Q: How does a small helical binder grip a surface where exposed aromatic rings lie among charged side chains and open backbone? The target is myo-inositol 2-dehydrogenase / D-chiro-inositol 1-dehydrogenase.

Target sequence: MTKTLKVGTIGTGFVMDLHHIAFGWVRDAEVVAVSSPNNARKFADEHKVEKAYGNYHELLKDKEIDIVDIAIPNDLHCEAVVSAAKAGKHVIIEKPLCVTLEEADKMIEACKKAGVLLMYAEELLFAPKYVRAKVLVDEGAVGVPFLAKQSEEHPGPHMPWFWDVNRSGGGVMLDMGCHSIEYTRWVLGKPKVKSVTAFMGTYVHKEKTKGEDHSYAIIEYEGDKLAMIENSWAKGGGVDDRCEIYGTKGHTRADLLRGSSLLTYSEEGYGYAVEKAGTTKGYTFTMFEEVWNYGFPQEMQHFVDSVLGKVTCMETGEDGREVLKIMYAAYQSAGEGRKIEFPYQPPKVKKPIDLWKKF

Starting binder: SEEERKERMFRKAREELEELVELFENNDLRDFSQEELFEAMRRLADAKKDVRYSAREREKEEAREMVRQIFEMLEEVWDLL

In silico complex, binder last:
């Protein structure tokens, strides 16, 4: 007998639209409530959700809700998760987990104390092509894997708060490096980190932000394993997301969005090609079923199944904390111009980017 | 009335789910194009949202069971997507 879990969503930004579309393809769950300070009713109506709250504390009082799905600015994550845990709700939290390791510890402890799950929404572990690549690696198709590369790049975030390092906590490393770090870490078997070396700069968006708009990092793991990640807010033409995994007897590569055989040329443009395309004039790769190819329905199904006890959750607050620690090491490496060795305890700062530059 | 509107939405959703079950039972899903499979999945997602509008818990559970059946059939071809 399968229970239908009731979901409340917190936040009404772009990524939450994707989550709502994703839940349409999730069995054993229904979204019943939305909260946002300013536009909850409009957003709820757009997604055919009956309840709208102007304050997420009111959503958390709703006894119907089993799970809350949180996608709000980074600096607000810790308080929202701790409040949800105290209300007895299982938690799905968007990446990055939070801004500081102290916050991560509070969030993890609050959910553990309340006996609820803290599920870290890293959708790339559920993207079909990336899952297929992982399966091939695990089956031995490449022999012993020793190098994983991952890149996520686009022309820049749409929401003003991303440009403000006091709200975000960092630039592109914090915003998108989390994807690349966790995918490569997962593919390599989540070994212990030996070191991190990183470079960062602001090359295109100096008028908008003091944060980095391009970053590159090399992560050395125990067991002679290496990850290379590249993330950019400085690349035009829509979201570009790709991986490469090399082993002793082969390799596999995936292009999540641009590997499509559908190429469109339009002088006048057309409606929509892919997230952050900027324009549809000229040549475009017309993405088919973008939400599915990002892995959003698959990750939400996994989280629902985790709450139902059908599977062990693949991505938890502990994973998000490890990723955050690696990002701290990357900022410090870039700021000091040296490799950062593990075990690693970051200096105490208000936000990760403080280790790169003073703001 | 609002109750009459909700009942119509539920009935339409149930009819859509029954059509999807029949479509999948009468065809080899491996013969569907990606476009056909995603169209069916969009129809499923839309119908699924309206299942909650039944006033009767038994009818809601019957519709939810059809949703589960459709997902189970789709799972056999998940790797084609």
């Amino acid at each position: 007998m399968t229970k239908t879990l009731k979901v409340g969503t917190i936040g009404t930004g772009f990524v939450m639209d994707l989550h709502h579309i994703a839940f349409g393809w999730v069995r054993d769950a229904e979204v019943v409530a939305v909260s946002s300070p300013n536009n909850a009713r409009k957003f709820a109506d757009e997604h055919k959700v009956e309840k709208a709250y102007g304050n997420y504390h009111e959503l958390l009082k709703d006894k119907e809700i089993d799970i809350v799905d949180i996608a709000i600015p980074n600096d607000l994550h810790c308080e929202a998760v701790v409040s949800a845990a105290k209300a007895g709700k299982h938690v799905i939290i968007e990446k990055p987990l939070c801004v500081t390791l102290e916050e991560a510890d509070k969030m993890i402890e609050a959910c553990k104390k309340a006996g609820v799950l803290l599920m870290y929404a890293e959708e790339l572990l559920f993207a079909p092509k990336y899952v297929r690549a992982k399966v091939l690696v695990d089956e031995g198709a490449v022999g012993v894997p020793f190098l994983a590369k991952q890149s996520e790049e686009h022309p820049g975030p749409h929401m003003p708060w991303f440009w403000d390092v006091n709200r975000s906590g960092g630039g592109v490393m914090l915003d998108m490096g989390c994807h690349s770090i966790e995918y490569t870490r997962w593919v390599l078997g989540k070994p212990k980190v030996k070191s991190v070396t990183a470079f960062m700069g602001t090359y295109v968006h100096k008028e908008k932000t003091k944060g980095e708009d391009h970053s590159y990092a090399i992560i050395e793991y125990e067991g002679d394993k290496l990850a290379m990640i590249e993330n950019s807010w400085a690349k035009g033409g829509g979201v570009d997301d790709r991986c490469e995994i090399y082993g002793t007897k082969g390799h596999t590569r995936a292009d999540l969005l641009r590997g499509s055989s559908l190429l469109t040329y339009s002088e006048e443009g057309y409606g929509y090609a892919v997230e952050k395309a900027g324009t549809t004039k000229g040549y475009t790769f017309t993405m088919f079923e973008e939400v599915w190819n990002y892995g959003f329905p698959q990750e939400m199904q996994h989280f629902v199944d985790s709450v139902l006890g059908k599977v062990t959750c693949m991505e938890t607050g502990e994973d998000g904390r490890e990723v955050l620690k690696i990002m701290y090491a990357a900022y410090q490496s870039a700021g000091e111009g040296r490799k950062i060795e593990f075990p690693y305890q970051p200096p105490k700062v208000k936000k990760p980017i403080d280790l790169w530059k003073k703001f | 009335s609002e109750e009459e509107r909700k009942e119509r939405m539920f009935r339409k959703a149930r009819e859509e789910l029954e059509e999807l079950v029949e479509l999948f039972e009468n065809n080899d899903l491996r013969d569907f194009s990606q476009e056909e499979l995603f169209e069916a999945m969009r129809r499923l997602a839309d119908a699924k949202k309206d299942v909650r509008y039944s006033a009767r818990e038994r009818e809601k559970e019957e519709a939810r069971e059809m949703v589960r059946q459709i997902f189970e059939m789709l799972e056999e071809v998940w790797d084609l997507l």

A: Rings favor cover from water, while polar groups need partners when buried. The binder approaches with its second and third helices, facing target W25, F288 and W292 and the charged R27, D28, E30 and E289. All structures and outcomes here come from computation, with nothing measured.

Q: Does E75Q with L81Q improve recognition of the target?

A: No, predicted recognition worsens. On the binder's third helix, E75 forms a salt bridge with target R27, and the terminal L81 rests against target W292. Neither glutamine keeps a steady contact, so the loss of charge pairing, ring cover or both may be responsible. The starting design remains the current lead.

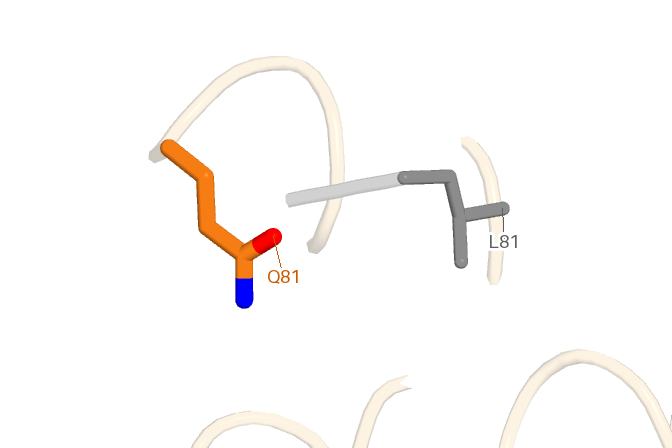
L81Q, with the old binder laid onto the new pose, shows the old side chain in gray and the new in orange; target residues, blue in close-ups, are too distant to appear. The close-ups each come from a single predicted structure, whose polar contacts are dashed; the description keeps to bonds found in a majority of the models.

Q: Do R42V and K48T, on the second helix, make the binder stick better?

A: No, predicted binding stays roughly where it is. Valine trades a salt bridge with target E289 for simple contact. Threonine only grazes target G24, losing the lysine's hydrogen bonds to the backbone of target F23, V26 and A29. The pose shifts and binder R52 reaches the F23 backbone, which may compensate. Neither replacement is kept.

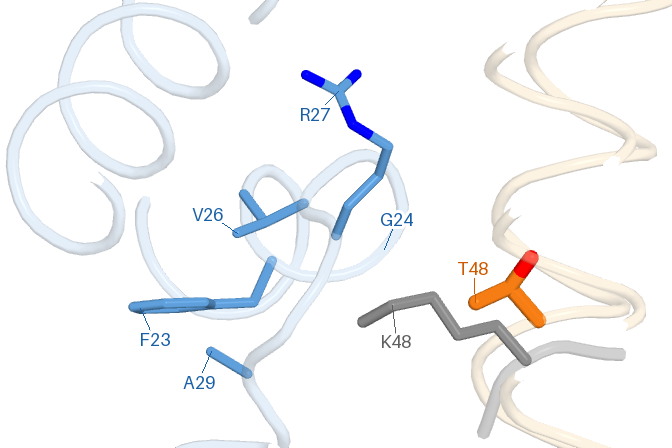
K48T is shown with target F23, G24, V26, R27 and A29.

Q: What would you expect from R42Y with L81M?

A: Expect stronger binding, probably. Tyrosine replaces the salt bridge to target E289 with a hydrogen bond and lies against both E289 and target W25. A ring with a polar tip plausibly suits that mixed surface. Methionine covers target W292 as leucine does, and binder Q34 gains contact with target F288. The pair shares the credit and enters the current lead.

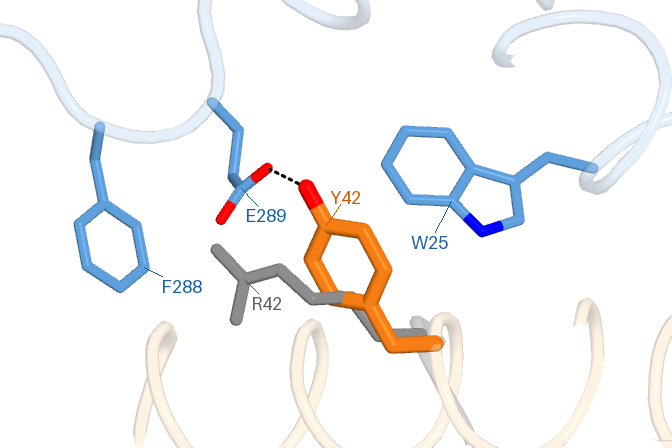
R42Y is shown with target W25, F288 and E289.

Q: Does M41L with Y42N improve recognition?

A: No, recognition is predicted to decline. Leucine still meets target W25 and W292, but position 41 loses its backbone hydrogen bond to W25. The short asparagine hardly reaches W25 or target E289, suggesting that polarity cannot stand in for the tyrosine ring.

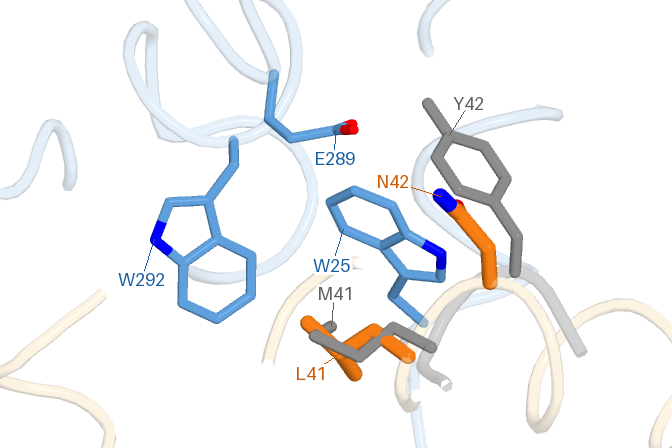
M41L and Y42N are shown with target W25, E289 and W292.

Q: Do K48Y and D50E make the binder stick better?

A: No, modelled binding becomes far worse. Tyrosine gives up the lysine's hydrogen bonds to the target backbone and engages target E30 instead. The new glutamate forms a salt bridge with the target's own K48, but binder Q34 leaves target F288 and binder F38 leaves target W25. Since the earlier step with threonine loses the same backbone bonds harmlessly, added bulk may be the trouble here.

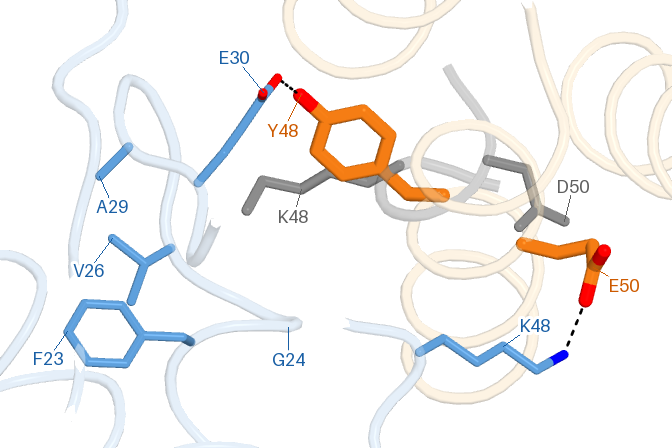
K48Y and D50E are shown with target F23, G24, V26, A29, E30 and K48.

Q: What should happen with E35D and R68Q?

A: Expect weaker binding, likely. Aspartate keeps the second helix in touch with target F288. On the third helix, R68 pairs with target D28 and hydrogen-bonds to the target T2 backbone, whereas neutral glutamine merely brushes target R27 and D28. That looks the likelier cost.

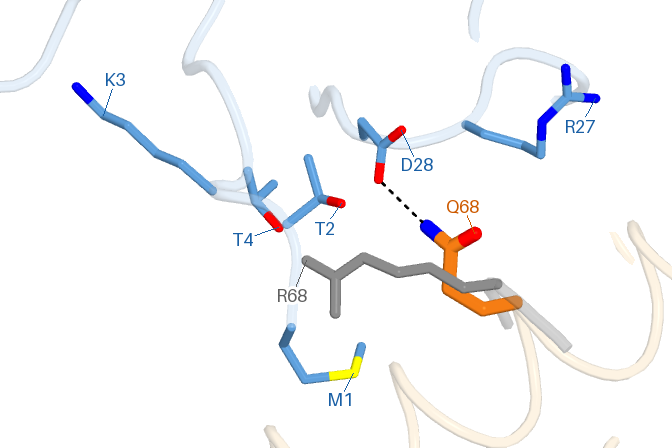
R68Q is shown with target T2, T4, R27 and D28.

Q: Does E35P with R68K improve recognition?

A: No, computed recognition worsens. Lysine preserves the salt bridge to target D28 but loses target T2, so arginine's broader hydrogen-bonding head may matter beyond its charge. Proline still touches target F288, though it could also disturb its helix.

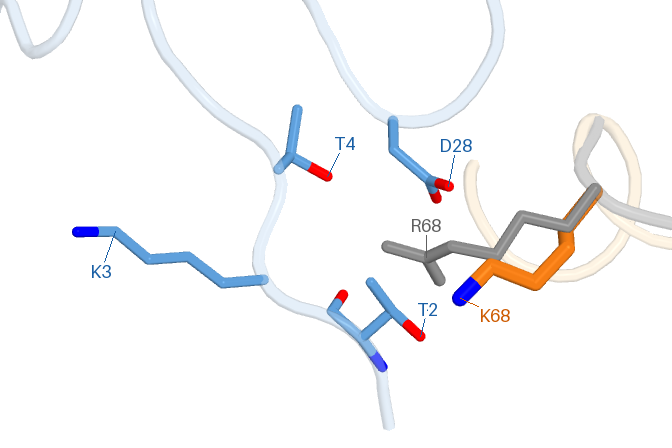
R68K is shown with target T2, K3, T4 and D28.

Q: Do Q34M and R64A help the binder stick?

A: No, predicted binding is worse. Methionine fails to hold the glutamine's contact with target F288. On the third helix, alanine removes an arginine that lies against target T4 and pairs with target E30. Relief from the nearby like charge of target K6, and a new contact between binder R52 and E30, apparently do not make up the difference.

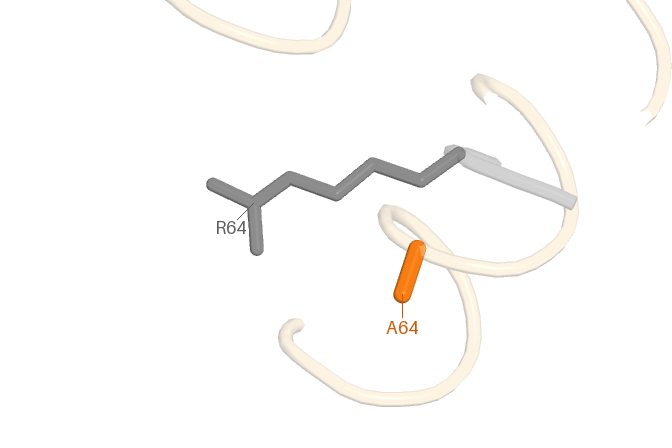
R64A is shown with the old binder laid onto the new pose and no target residue near enough to draw.

Q: What would you expect from F71N with M81L?

A: Expect tighter binding, probably. On the third helix, phenylalanine spans target W25, V26 and R27, while asparagine touches only R27. The restored leucine stays on target W292. The pose shifts: binder R52 forms a salt bridge with target E30, and binder K48 bonds to the target G24 backbone in place of F23 and A29. A smaller residue at 71 may allow this reseating, though the step does not isolate it. Both replacements join the current lead.

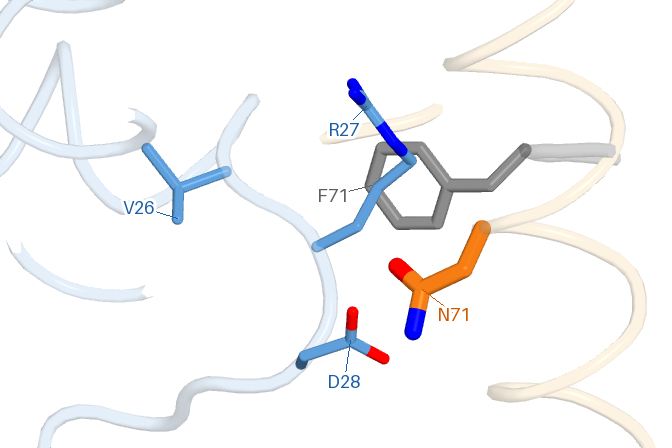
F71N is shown with target V26, R27 and D28, the old binder laid onto the new pose.

Q: Does K48R with W78Q improve recognition?

A: No, predicted recognition falls. Arginine keeps the backbone bonds to target G24 and V26 and adds F23. In the current lead, W78 on the third helix nestles among target W25, R27, W292, P297, Q298 and Q301. Glutamine hydrogen-bonds to the W25 backbone and R27 but lies against only W292. The new bonds probably cannot repay the loss of that broad ring.

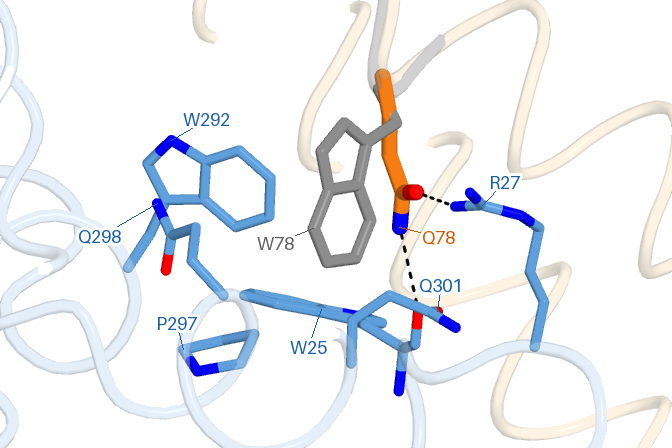
W78Q is shown with target W25, R27, W292, P297, Q298 and Q301.

Q: Do Q34E and D50S make the binder stick better?

A: No, modelled binding is about the same. Glutamate makes only faint contact with target F288. Serine turns a salt bridge with target K48 into a hydrogen bond, while binder D46 takes over the charge pairing, which may explain the tolerance. The current lead stands.

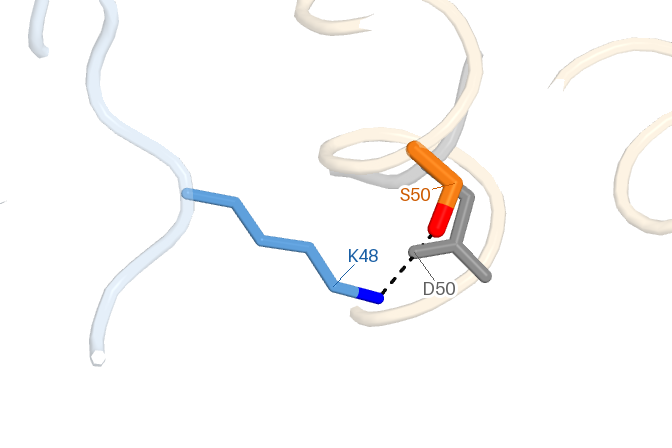
D50S is shown with target K48.

Q: What should N71L with E72D do?

A: Expect binding to weaken. Leucine spreads across target W25, V26 and R27, and aspartate adds a salt bridge to R27 where glutamate has no steady partner. Yet the pose shifts, separating binder F38 from W25 and binder R52 from target E30. Local gains seem to come at the second helix's expense.

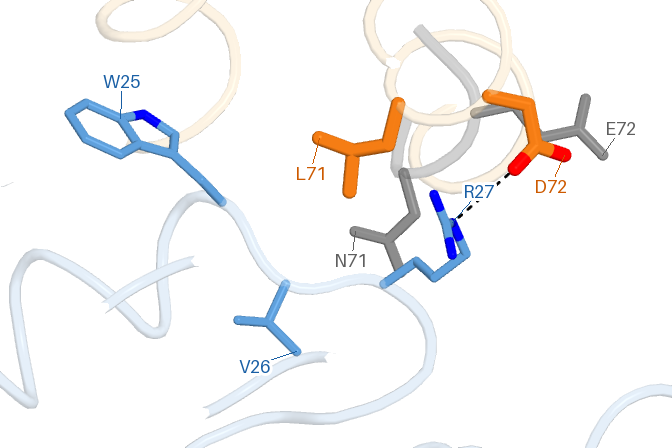
N71L and E72D are shown with target W25, V26 and R27, the old binder laid onto the new pose.

Q: Does N71Y with L74H improve recognition?

A: No, recognition is predicted to worsen. Tyrosine keeps target R27, adds target D28 and hydrogen-bonds to target E30. Histidine touches target W25 as leucine does. These contacts do not explain the decline, though bulk at 71 or polarity against the tryptophan could contribute.

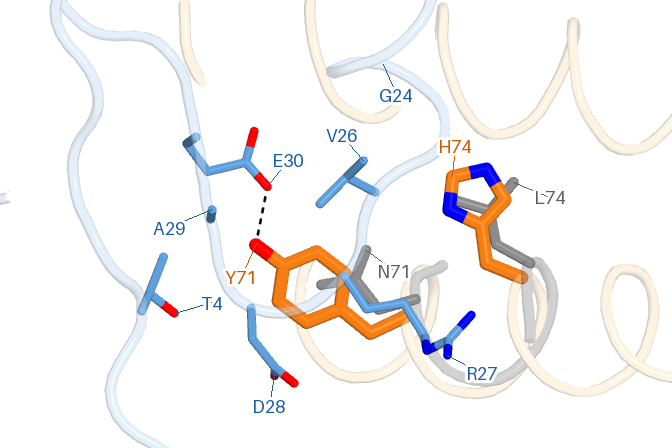
N71Y and L74H are shown with target residues including V26, R27, D28 and E30.

Q: Do Y42K and Y53F make the binder stick better?

A: No, computed binding is worse. Lysine forms a salt bridge with target E289 but leaves target W25, which also loses binder L74 and its backbone bond with binder M41. Phenylalanine, further along the second helix, keeps target K48 and adds target V49. Uncovering W25 is the more plausible cost.

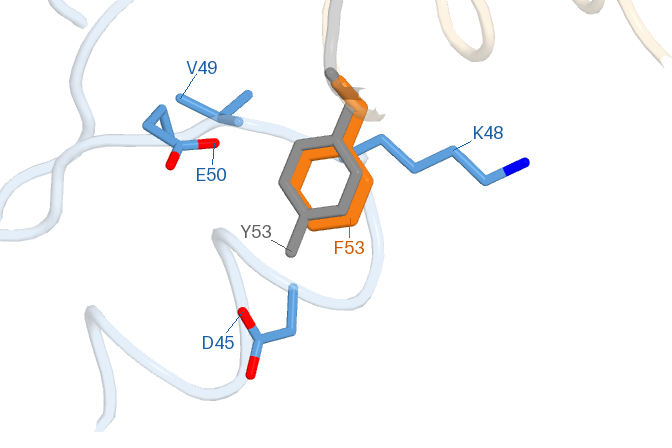
Y53F is shown with target D45, K48, V49 and E50.

Q: What would you expect from E35H with F38N?

A: Expect weaker binding, likely. F38, on the second helix, sits among target W25, F288, E289 and W292, and asparagine retains only E289. Histidine stays on F288 and hydrogen-bonds to E289, but binder Y42 loses its hold there. A small amide seems a poor filler for this aromatic cluster.

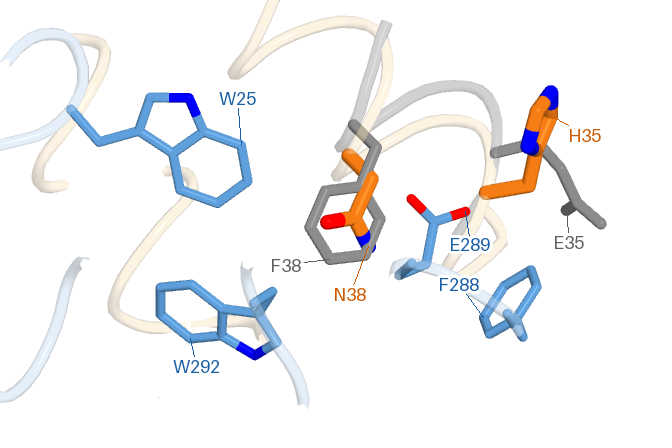
F38N and E35H are shown with target W25, F288, E289 and W292.

Q: Does A45L with L81I improve recognition?

A: No, predicted recognition is far worse. A45 lies on the second helix against target G24. Leucine also reaches target W25, but W25 loses binder L74 and its backbone bond with binder M41. Isoleucine keeps target W292. Glycine lets a helix come very close, so leucine may act as a wedge.

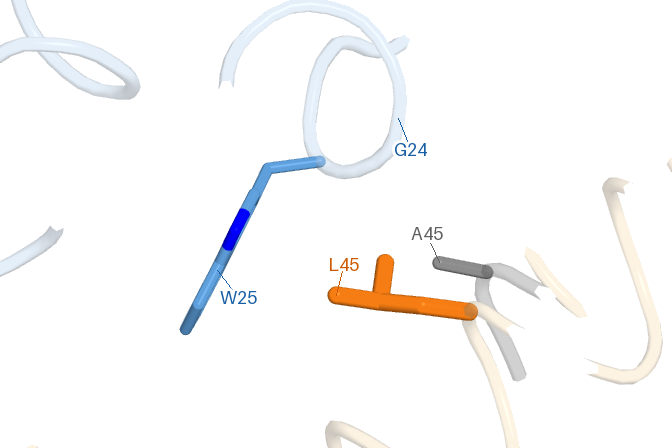
A45L is shown with target G24 and W25.

Q: Do K49F and Y53R make the binder stick better?

A: No, predicted binding drops. Phenylalanine lies against target K48 as the lysine does, but arginine scarcely keeps the tyrosine's contact there and may be repelled by the like charge. Binder K48 also loses its bond to the target G24 backbone.

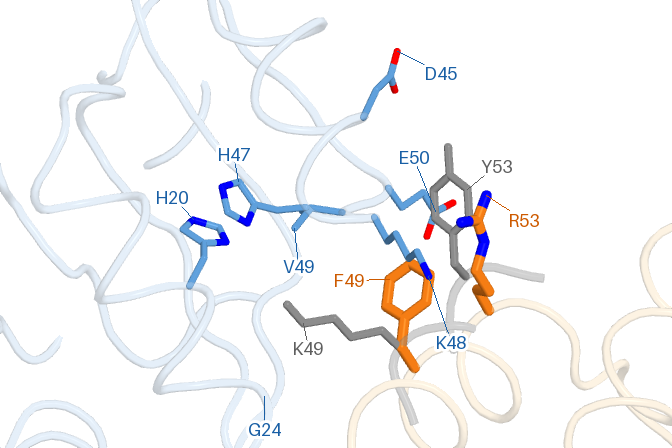
K49F and Y53R are shown with target residues including H47, K48, V49 and E50.

Q: Which design comes out best overall?

A: The current lead, which differs from the start by R42Y and F71N. It is predicted to bind far better, with a confidently modelled interface.

Its sequence: SEEERKERMFRKAREELEELVELFENNDLRDFSQEELFEAMYRLADAKKDVRYSAREREKEEAREMVRQINEMLEEVWDLL

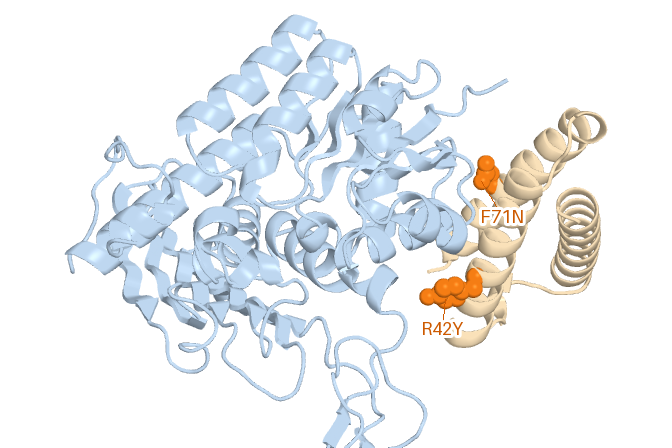
The whole final complex shows the target in pale blue, the binder in pale orange and the side chains that differ from the start as orange spheres.

Q: What does this target want from a binder?

A: The replacements come in pairs, so single-position preferences are inferences. The predictions favor nonpolar cover for the target's aromatic patch: binder F38 among W25, F288 and W292, binder W78 between W25 and W292, and binder M41, L74 and L81 alongside. Position 42 does best as tyrosine, which meets both target W25 and E289.

They also favor small side chains where the fit appears close, with alanine at 45 against target G24 and asparagine at 71 beside target R27. Around this core, binder K48 bonds to the target backbone, R52 pairs with target E30, and E75 and Y53 lie against target R27 and K48 respectively. The arginines at 64 and 68 appear worth keeping, while 34 and 50 tolerate some polar substitutes.

The predictions disfavor added bulk at 45, 48 and 71, small polar residues in place of the rings at 38, 42 and 78, and extra contacts that come at the price of uncovering target W25.